# A nanobody against a bacterial VapC toxin

The surface this binder covers lies mainly near the target's C-terminus, where a short helix leads into a loop that runs to the end of the chain. The target is a VapC family toxin from a bacterial type II toxin-antitoxin system, and the binder is a nanobody.

Target sequence: MRLLLDTVAFIWLVDGNTRLVESARAAITDPANELYLSAASAWEIAIKYELGRLRLRVPPHEYVVEQRRLHRINSLPITEESTLQVGKLPGLHRDPFDRILVAQAIVEGLTIVTSDRLVSMYPVRVIW

Starting nanobody: QVQLVESGGGSVQPGGSLRLSCVVSGYGIIILAAGWFRQVPGKGLEWVSGIIWEDDKTYYADSVKGRFTISQDNAKNTVYLQMNSLKPEDTAMYYCAAWVRDYDSGYERKYWGKGTQVTVSS

Here is the predicted structure of the unmutated complex.
Amino acid sequence: MRLLLDTVAFIWLVDGNTRLVESARAAITDPANELYLSAASAWEIAIKYELGRLRLRVPPHEYVVEQRRLHRINSLPITEESTLQVGKLPGLHRDPFDRILVAQAIVEGLTIVTSDRLVSMYPVRVIW
Amino acid sequence: QVQLVESGGGSVQPGGSLRLSCVVSGYGIIILAAGWFRQVPGKGLEWVSGIIWEDDKTYYADSVKGRFTISQDNAKNTVYLQMNSLKPEDTAMYYCAAWVRDYDSGYERKYWGKGTQVTVSS
């Protein structure tokens, strides 16, 4: 499978947080699966860190790049096609970071790793 | 293995009603969310309605609000779509989808039915 981690799943993976359930962790660690983290998630992490809402041992630039490398996670850039797909989504989420992740998964044919059950209401594959 | 089977599709005149059913089967499954999607040939998949199983929260696309009602019967592992005041624009293949924790895979994931045709002819 080609997996797109949502932002919180990435953070929980890095922290060893048990809120990342064993089935999601098993999917992430399966070498048959390709892993992706959106540039939008990197942006969200940077914003939360700046606002004091996310504590990191190193700045976001170092955190994201190193943890992606350690966990074999590819960076997923945001394309014009993906941004324009956002306007076609039903109004289930208001957060632009959530909306762009869904749009990227639709355009790129990715499965989203997320605990957010509302994501299942989009025409996208989900796993947790 | 998890399976979704839709039923209740058919042909109806404008203004008519249909009730779609989707039975979710599998050993030891827990349904977490379910929904209905539709597709007109040559167009993308459109979300119609969804329900969160635990708290019965319902969600509707703007195009169907007030006309369609989603509901669930937990004892039968079944999700329904009551479609009233049907319009020619509602003509499509209707697909059931469910977010399920299945016993065999141990994952929570979205499963799809094969679809049921709804035709509203003027």
């Amino acid at each position: 499978m080609r997996l797109l981690l949502d932002t919180v799943a990435f953070i929980w993976l890095v922290d060893g947080n048990t809120r990342l359930v064993e089935s999601a962790r098993a999917a992430i660690t399966d070498p048959a699966n390709e892993l992706y983290l959106s540039a939008a998630s990197a942006w969200e992490i940077a914003i939360k860190y700046e606002l004091g809402r996310l504590r990191l041992r190193v700045p976001p630039h170092e955190y994201v790049v190193e943890q992606r490398r350690l966990h074999r996670i590819n960076s997923l850039p945001i394309t014009e096609e993906s941004t324009l797909q956002v306007g076609k989504l039903p109004g289930l989420h208001r957060d632009p970071f959530d909306r762009i992740l869904v749009a990227q998964a639709i355009v790129e044919g990715l499965t989203i790793v997320t605990s957010d059950r509302l994501v299942s209401m989009y025409p996208v594959r989900v796993i947790w | 293995q998890v399976q979704l089977v839709e039923s209740g599709g058919g042909s109806v005149q404008p203004g008519g009603s249909l009730r779609l059913s989707c039975v979710v089967s599998g050993y030891g499954i827990i349904i977490l969310a379910a929904g209905w999607f539709r597709q007109v040939p040559g167009k993308g998949l459109e979300w119609v309605s969804g329900i969160i199983w635990e708290d019965d929260k319902t969600y509707y696309a703007d195009s169907v609000k007030g006309r369609f009602t989603i509901s669930q019967d937990n004892a039968k592992n079944t999700v329904y779509l009551q479609m009233n005041s049907l319009k020619p624009e509602d003509t499509a293949m209707y697909y059931c989808a469910a977010w399920v924790r299945d016993y065999d895979s141990g994952y929570e994931r979205k499963y799809w039915g094969k679809g049921t045709q709804v035709t509203v002819s003027s």

All structures and binding effects here are predictions from modelled interfaces, not measurements. Numbering runs sequentially along each chain rather than following an antibody scheme.

At the start, the binder's CDR1 and CDR2 loops meet the target's helix around R117, while its framework covers the target's P90, L92 and M121 to P123. CDR3 reaches along the target's tail to W128. Each candidate edits the best design so far and is compared with it.

## CDR3 and the target's tail

What happens with W99S and S105G, both in CDR3? Predicted binding is greatly reduced, and no reliable pose emerges. The binder's W99 lies against the target's T114, D116, R117, S120 and V126, whereas its S105 has no lasting contact. Losing the broad indole ring is a plausible cause, though the edits are not tested separately here.

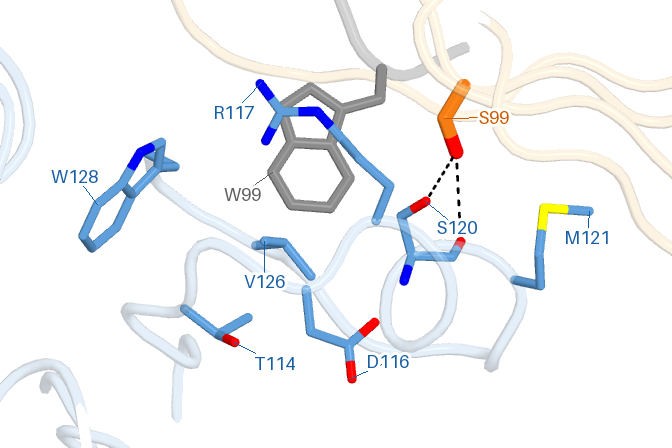
W99S near the target's R117, S120 and V126, with the old side chain gray, the new one orange and target residues blue. Throughout, dashed lines are the polar contacts of just the one model drawn; the discussion ignores those that don't recur across predictions.

How does E108S fare in the same loop? It improves predicted binding and is carried forward. Serine keeps the backbone hydrogen bond and packing with the target's W128, and the binder's W99 now reaches that residue too. A shorter side chain may let the loop settle closer.

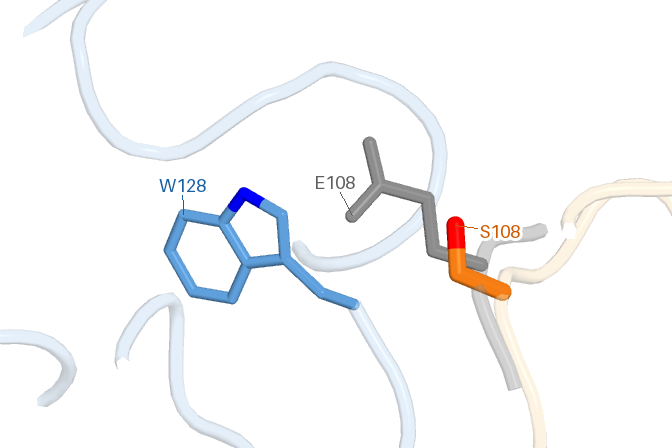
E108S beside the target's W128.

What about E54Q in CDR2 with W99N and R101L in CDR3? Predicted binding is sharply reduced, leaving no trustworthy pose. The candidate gives up both the binder's E54 salt bridge to the target's R117 and the W99 ring, and either could matter. The binder's R101 only grazes the target's W128.

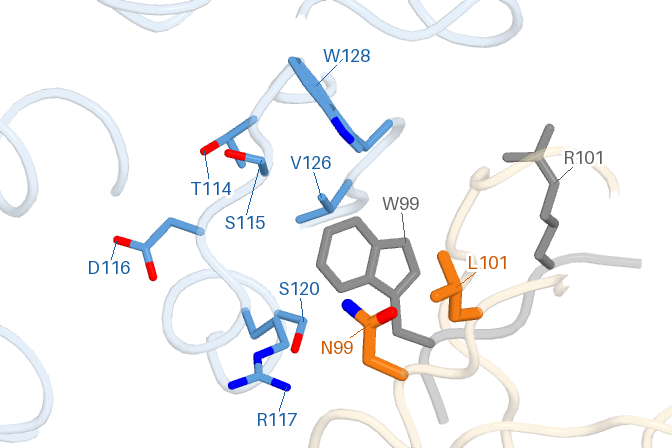
W99N and R101L with the target's R117, S120, V126 and W128.

And L32V in CDR1 with R109M in CDR3? The pair greatly reduces predicted binding, and the binder cannot be placed with confidence. Its L32 rests on the target's R117, while its R109 just brushes the target's V126 and I127. Valine may be too short to cover the arginine's hydrocarbon stem.

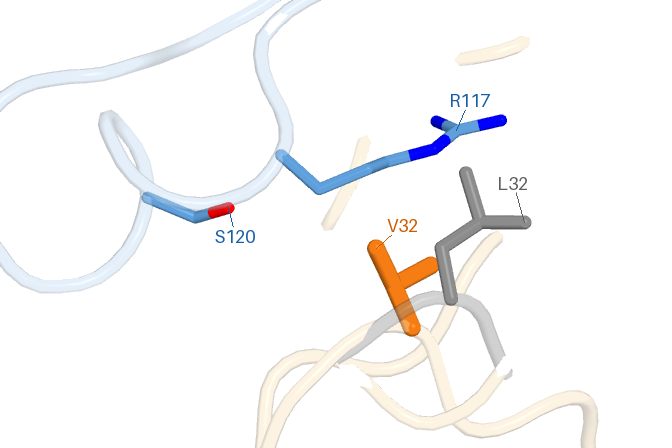
L32V near the target's R117 and S120.

What does S105G do alone? Predicted binding is improved, and the edit stays. Neither residue holds a steady contact with the target, so contacts do not explain the gain. Glycine permits backbone angles that serine disfavors, which might help CDR3 turn.

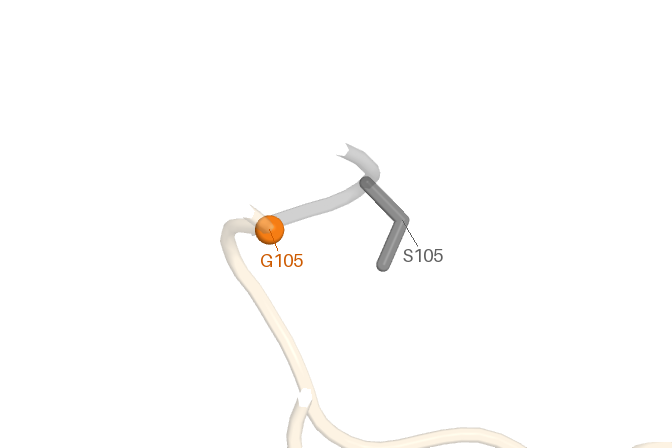
S105G, with no target residue near enough to draw.

## The CDR2 face and the CDR3 tip

How do I51V, Y59F and Y107I fare together? Predicted binding is essentially unchanged, so they are not kept. The binder's F59 covers the target's L92, L118 and M121 as tyrosine does, suggesting the hydroxyl is dispensable. Its position 51 still skims the target's M121, and I107 retains the target's S23 and I127 but loses M1.

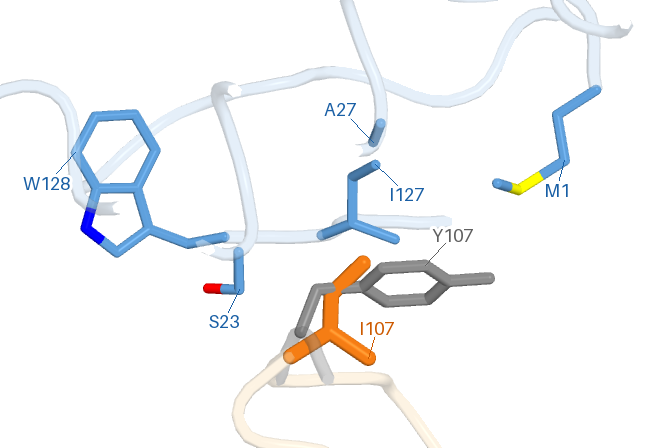
Y107I among the target's M1, S23 and I127.

What follows from I52Q, G106T and S108Y? Predicted binding is heavily reduced, with no dependable pose. A polar glutamine replaces the isoleucine lying on the target's R117 and M121, while larger side chains arrive near the target's S23 and W128. Poorer packing or crowding could be responsible.

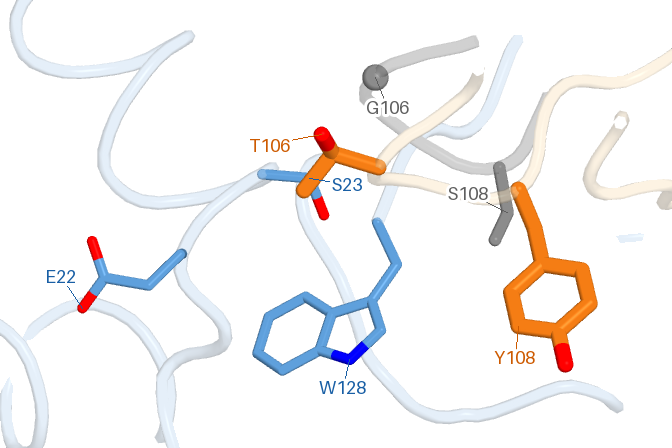
S108Y and G106T, overlaid on the earlier pose, near the target's S23 and W128.

What of Y103T, Y107L and R109I, all in CDR3? Together they improve predicted binding, and all are carried forward. The binder's L107 keeps contact with the target's S23 and I127, and I109 packs against I127, which arginine hardly reaches. Position 103 stays clear of the target. Aliphatic side chains plausibly suit this isoleucine, but no single edit can take the credit.

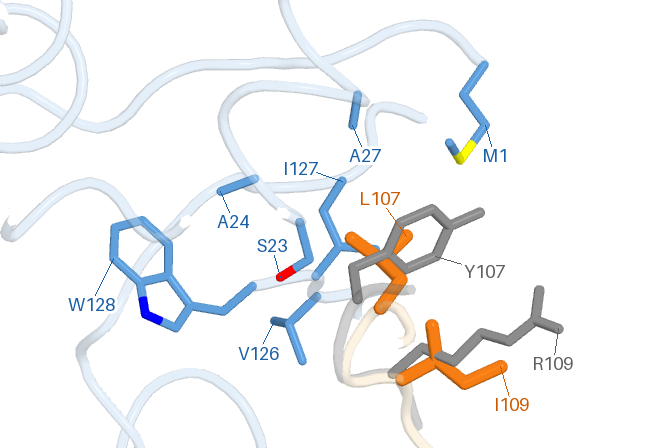
Y107L and R109I around the target's S23, V126 and I127.

## Around the target's helix

How does the design respond to A33S in CDR1 and G50E in CDR2? Predicted binding is greatly reduced, and no convincing pose remains. The binder's A33 lightly touches the target's R117 and S120, and its G50 lightly touches M121. A glutamate may lack both room and a charge partner beside that methionine.

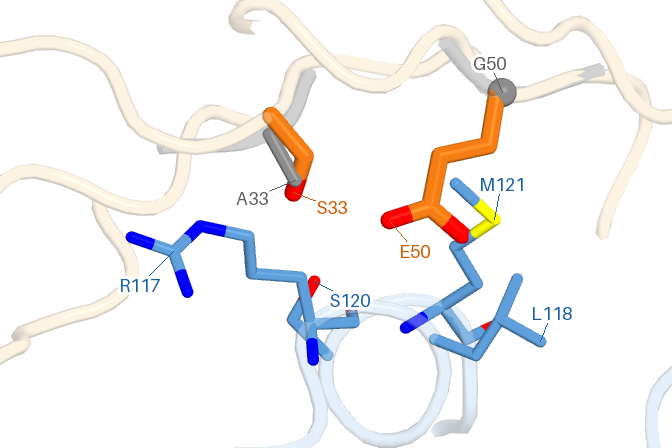
G50E and A33S, overlaid on the earlier pose, near the target's R117, S120 and M121.

What comes of W99L, L107I and S108E? They reduce predicted binding by a wide margin. The binder's L99 reaches only the target's R117 and S120, losing D116 and the tail, while I107 keeps leucine's contacts. The binder's E108 gains a salt bridge to the target's R117, which does not offset whatever the combination costs.

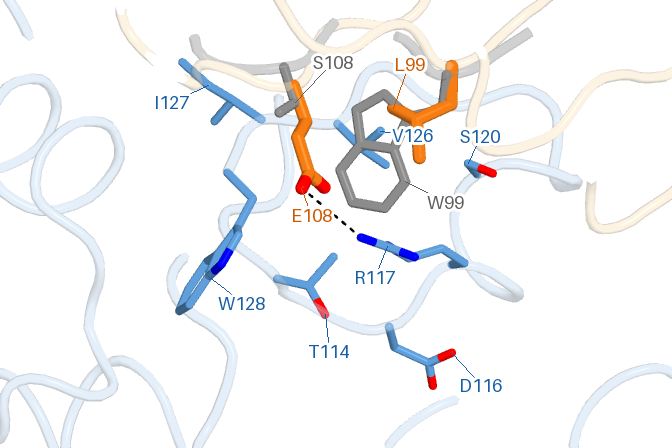
W99L and S108E with the target's R117, S120 and W128.

What does K110F do at the base of CDR3? Predicted binding is strongly reduced, and the pose becomes uncertain. The binder's K110 hydrogen-bonds to the backbone of the target's S120, Y122 and V124. Phenylalanine cannot donate those bonds, which this arrangement of the loop may need.

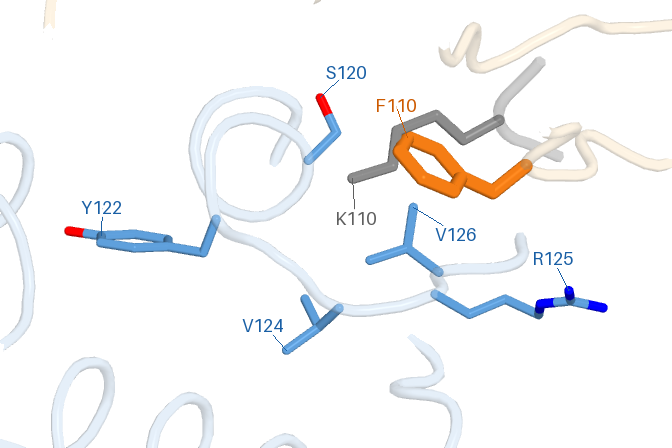
K110F beside the target's S120, Y122 and V124.

And L32F, I51L and E54R? These reduce predicted binding. The binder's F32 still meets the target's R117 and L51 still skims M121, but R54 turns a salt bridge with R117 into a meeting of positive charges. Repulsion is a likely contributor. Elsewhere, the binder's G106 gains a hydrogen bond to the target's S23, while its K110 stops packing on S120.

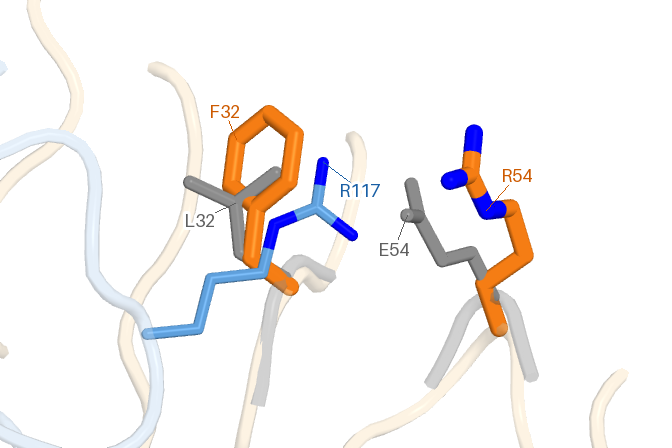
L32F and E54R around the target's R117.

What happens when L32V is paired with Y59G? Predicted binding is much reduced, without a credible pose. Glycine removes the ring covering the target's hydrophobic L92, L118 and M121. L32V also appeared in an earlier large loss, so the blame cannot go to Y59G alone.

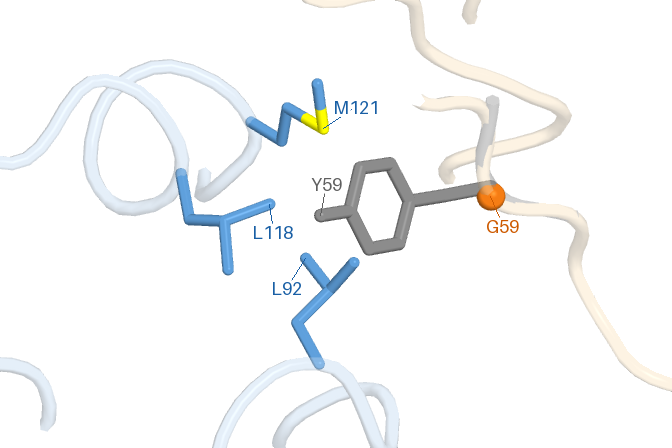
Y59G, overlaid on the earlier pose, facing the target's L92, L118 and M121.

How about A33S with W99L? The result is greatly reduced predicted binding. The binder's S33 gains a hydrogen bond to the target's S120, and G106 gains one to S23. However, L99 touches only the target's S120, and K110 no longer packs there. The new bonds apparently cannot replace the lost packing.

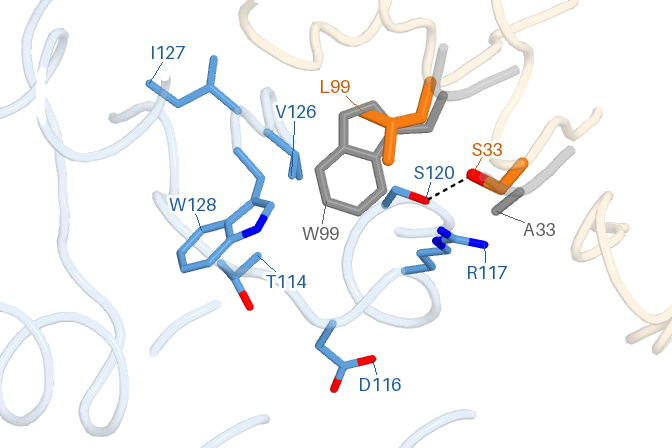
W99L and A33S near the target's R117, S120 and V126.

## Along the flanks of CDR3

What do W53L and S108E bring? Predicted binding is reduced. The binder's position 53 has no stable contact either way, and E108 forms a salt bridge with the target's R117. Meanwhile the binder's Y59, W99 and L107 lose the target's M121, W128 and I127, respectively. The salt bridge may come at the expense of the surrounding fit.

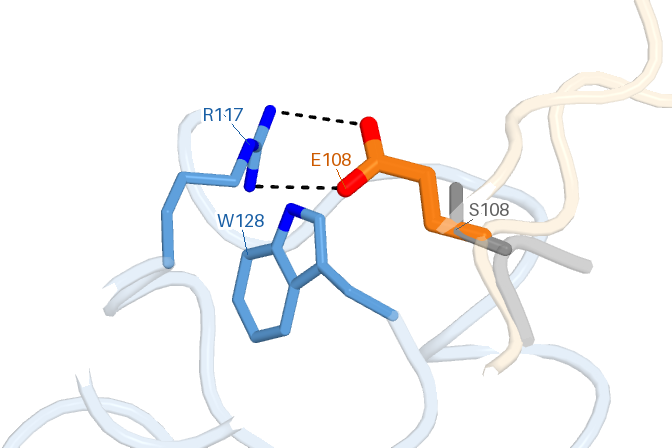
S108E with the target's R117 and W128.

Where do G50E, S108T and I109L lead? They sharply reduce predicted binding, and no pose can be trusted. The binder's positions 108 and 109 lie against the target's W128 and I127, where altered branching could disturb packing. Glutamate beside the target's M121 is again a suspect, though never tested alone.

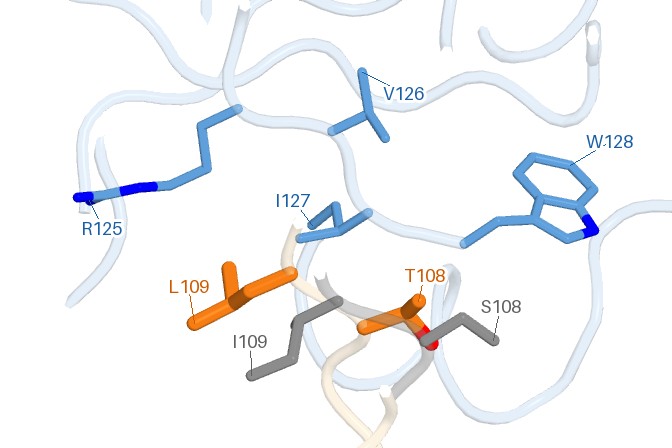
S108T and I109L along the target's V126, I127 and W128.

What about A34S in CDR1 with I109Q? Predicted binding stays about the same, and the best design so far stands. The binder's position 34 makes no lasting contact, and Q109 only brushes the target's V126 and I127. The packing of isoleucine at 109 therefore seems dispensable.

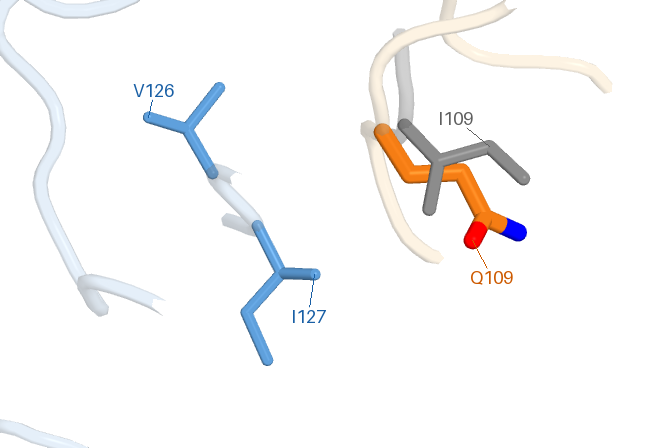
I109Q near the target's V126 and I127.

What happens when W99S and K110F are combined? Predicted binding is greatly improved, and both are kept. The pose shifts: the binder's S99 touches only the target's S120, while F110 trades lysine's hydrogen bonds for packing on the target's Y122 and P123. The binder's A33 settles onto the target's S120 and M121, and its I52 gains L118. Its L32 leaves the target's R117, and its F37 and W47 leave M121.

K110F alone brought a large predicted loss on this same background, as did W99S with S105G on the starting design. Removing the tryptophan may allow a new seating in which phenylalanine fits.

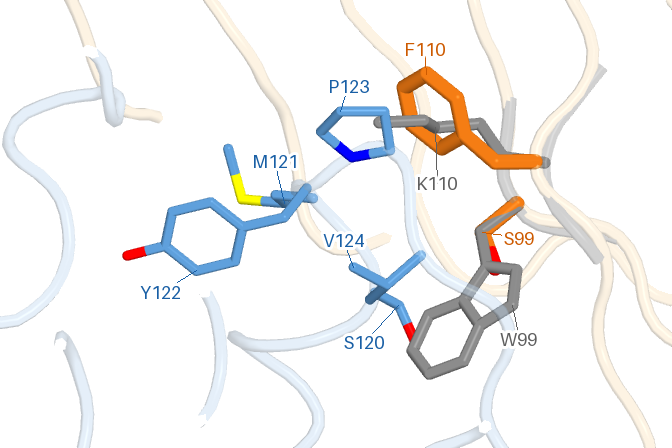
W99S and K110F near the target's S120, Y122 and P123, with the old binder overlaid on the new pose.

## The whole interface

This last candidate is the best overall, with a confidently modelled interface and predicted binding greatly improved over the start. It carries W99S, Y103T, S105G, Y107L, E108S, R109I and K110F.

Final nanobody: QVQLVESGGGSVQPGGSLRLSCVVSGYGIIILAAGWFRQVPGKGLEWVSGIIWEDDKTYYADSVKGRFTISQDNAKNTVYLQMNSLKPEDTAMYYCAASVRDTDGGLSIFYWGKGTQVTVSS

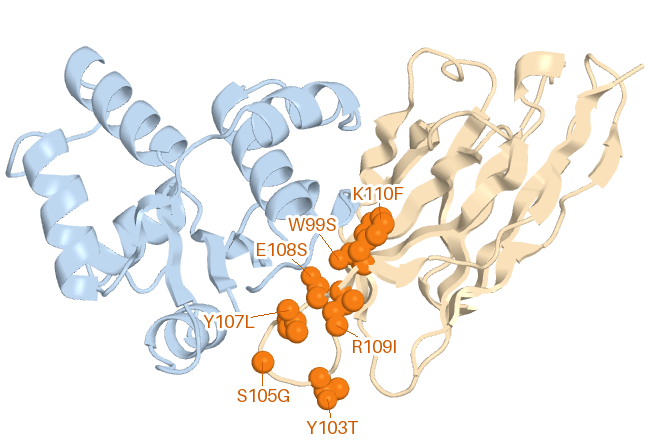
The final complex, with the target pale blue, the binder pale orange and side chains that differ from the start as orange spheres.

The predictions favor hydrophobic cover for the target's P90, L92, L118 and M121, supplied by the binder's W47, I52 and an aromatic ring at 59. They also favor a small A33 against the target's helix and an acidic E54 opposite its R117.

Along the tail, the final model pairs the backbones of the binder's G106 and S108 with the target's W128 and V126, while the aliphatic L107 rests on the target's M1, R125 and I127. Glycine at 105 and serine at 108 each improved predicted binding in the earlier pose.

The binder's positions 99 and 110 are best chosen together. Tryptophan with lysine supports the original pose, but the predictions prefer serine with phenylalanine, its ring on the target's Y122 and P123. They caution against changing only one of that pair. Less certainly, because these edits came in groups, they disfavor positive charge at 54, glutamate at 50, valine at 32 and loss of the ring at 59.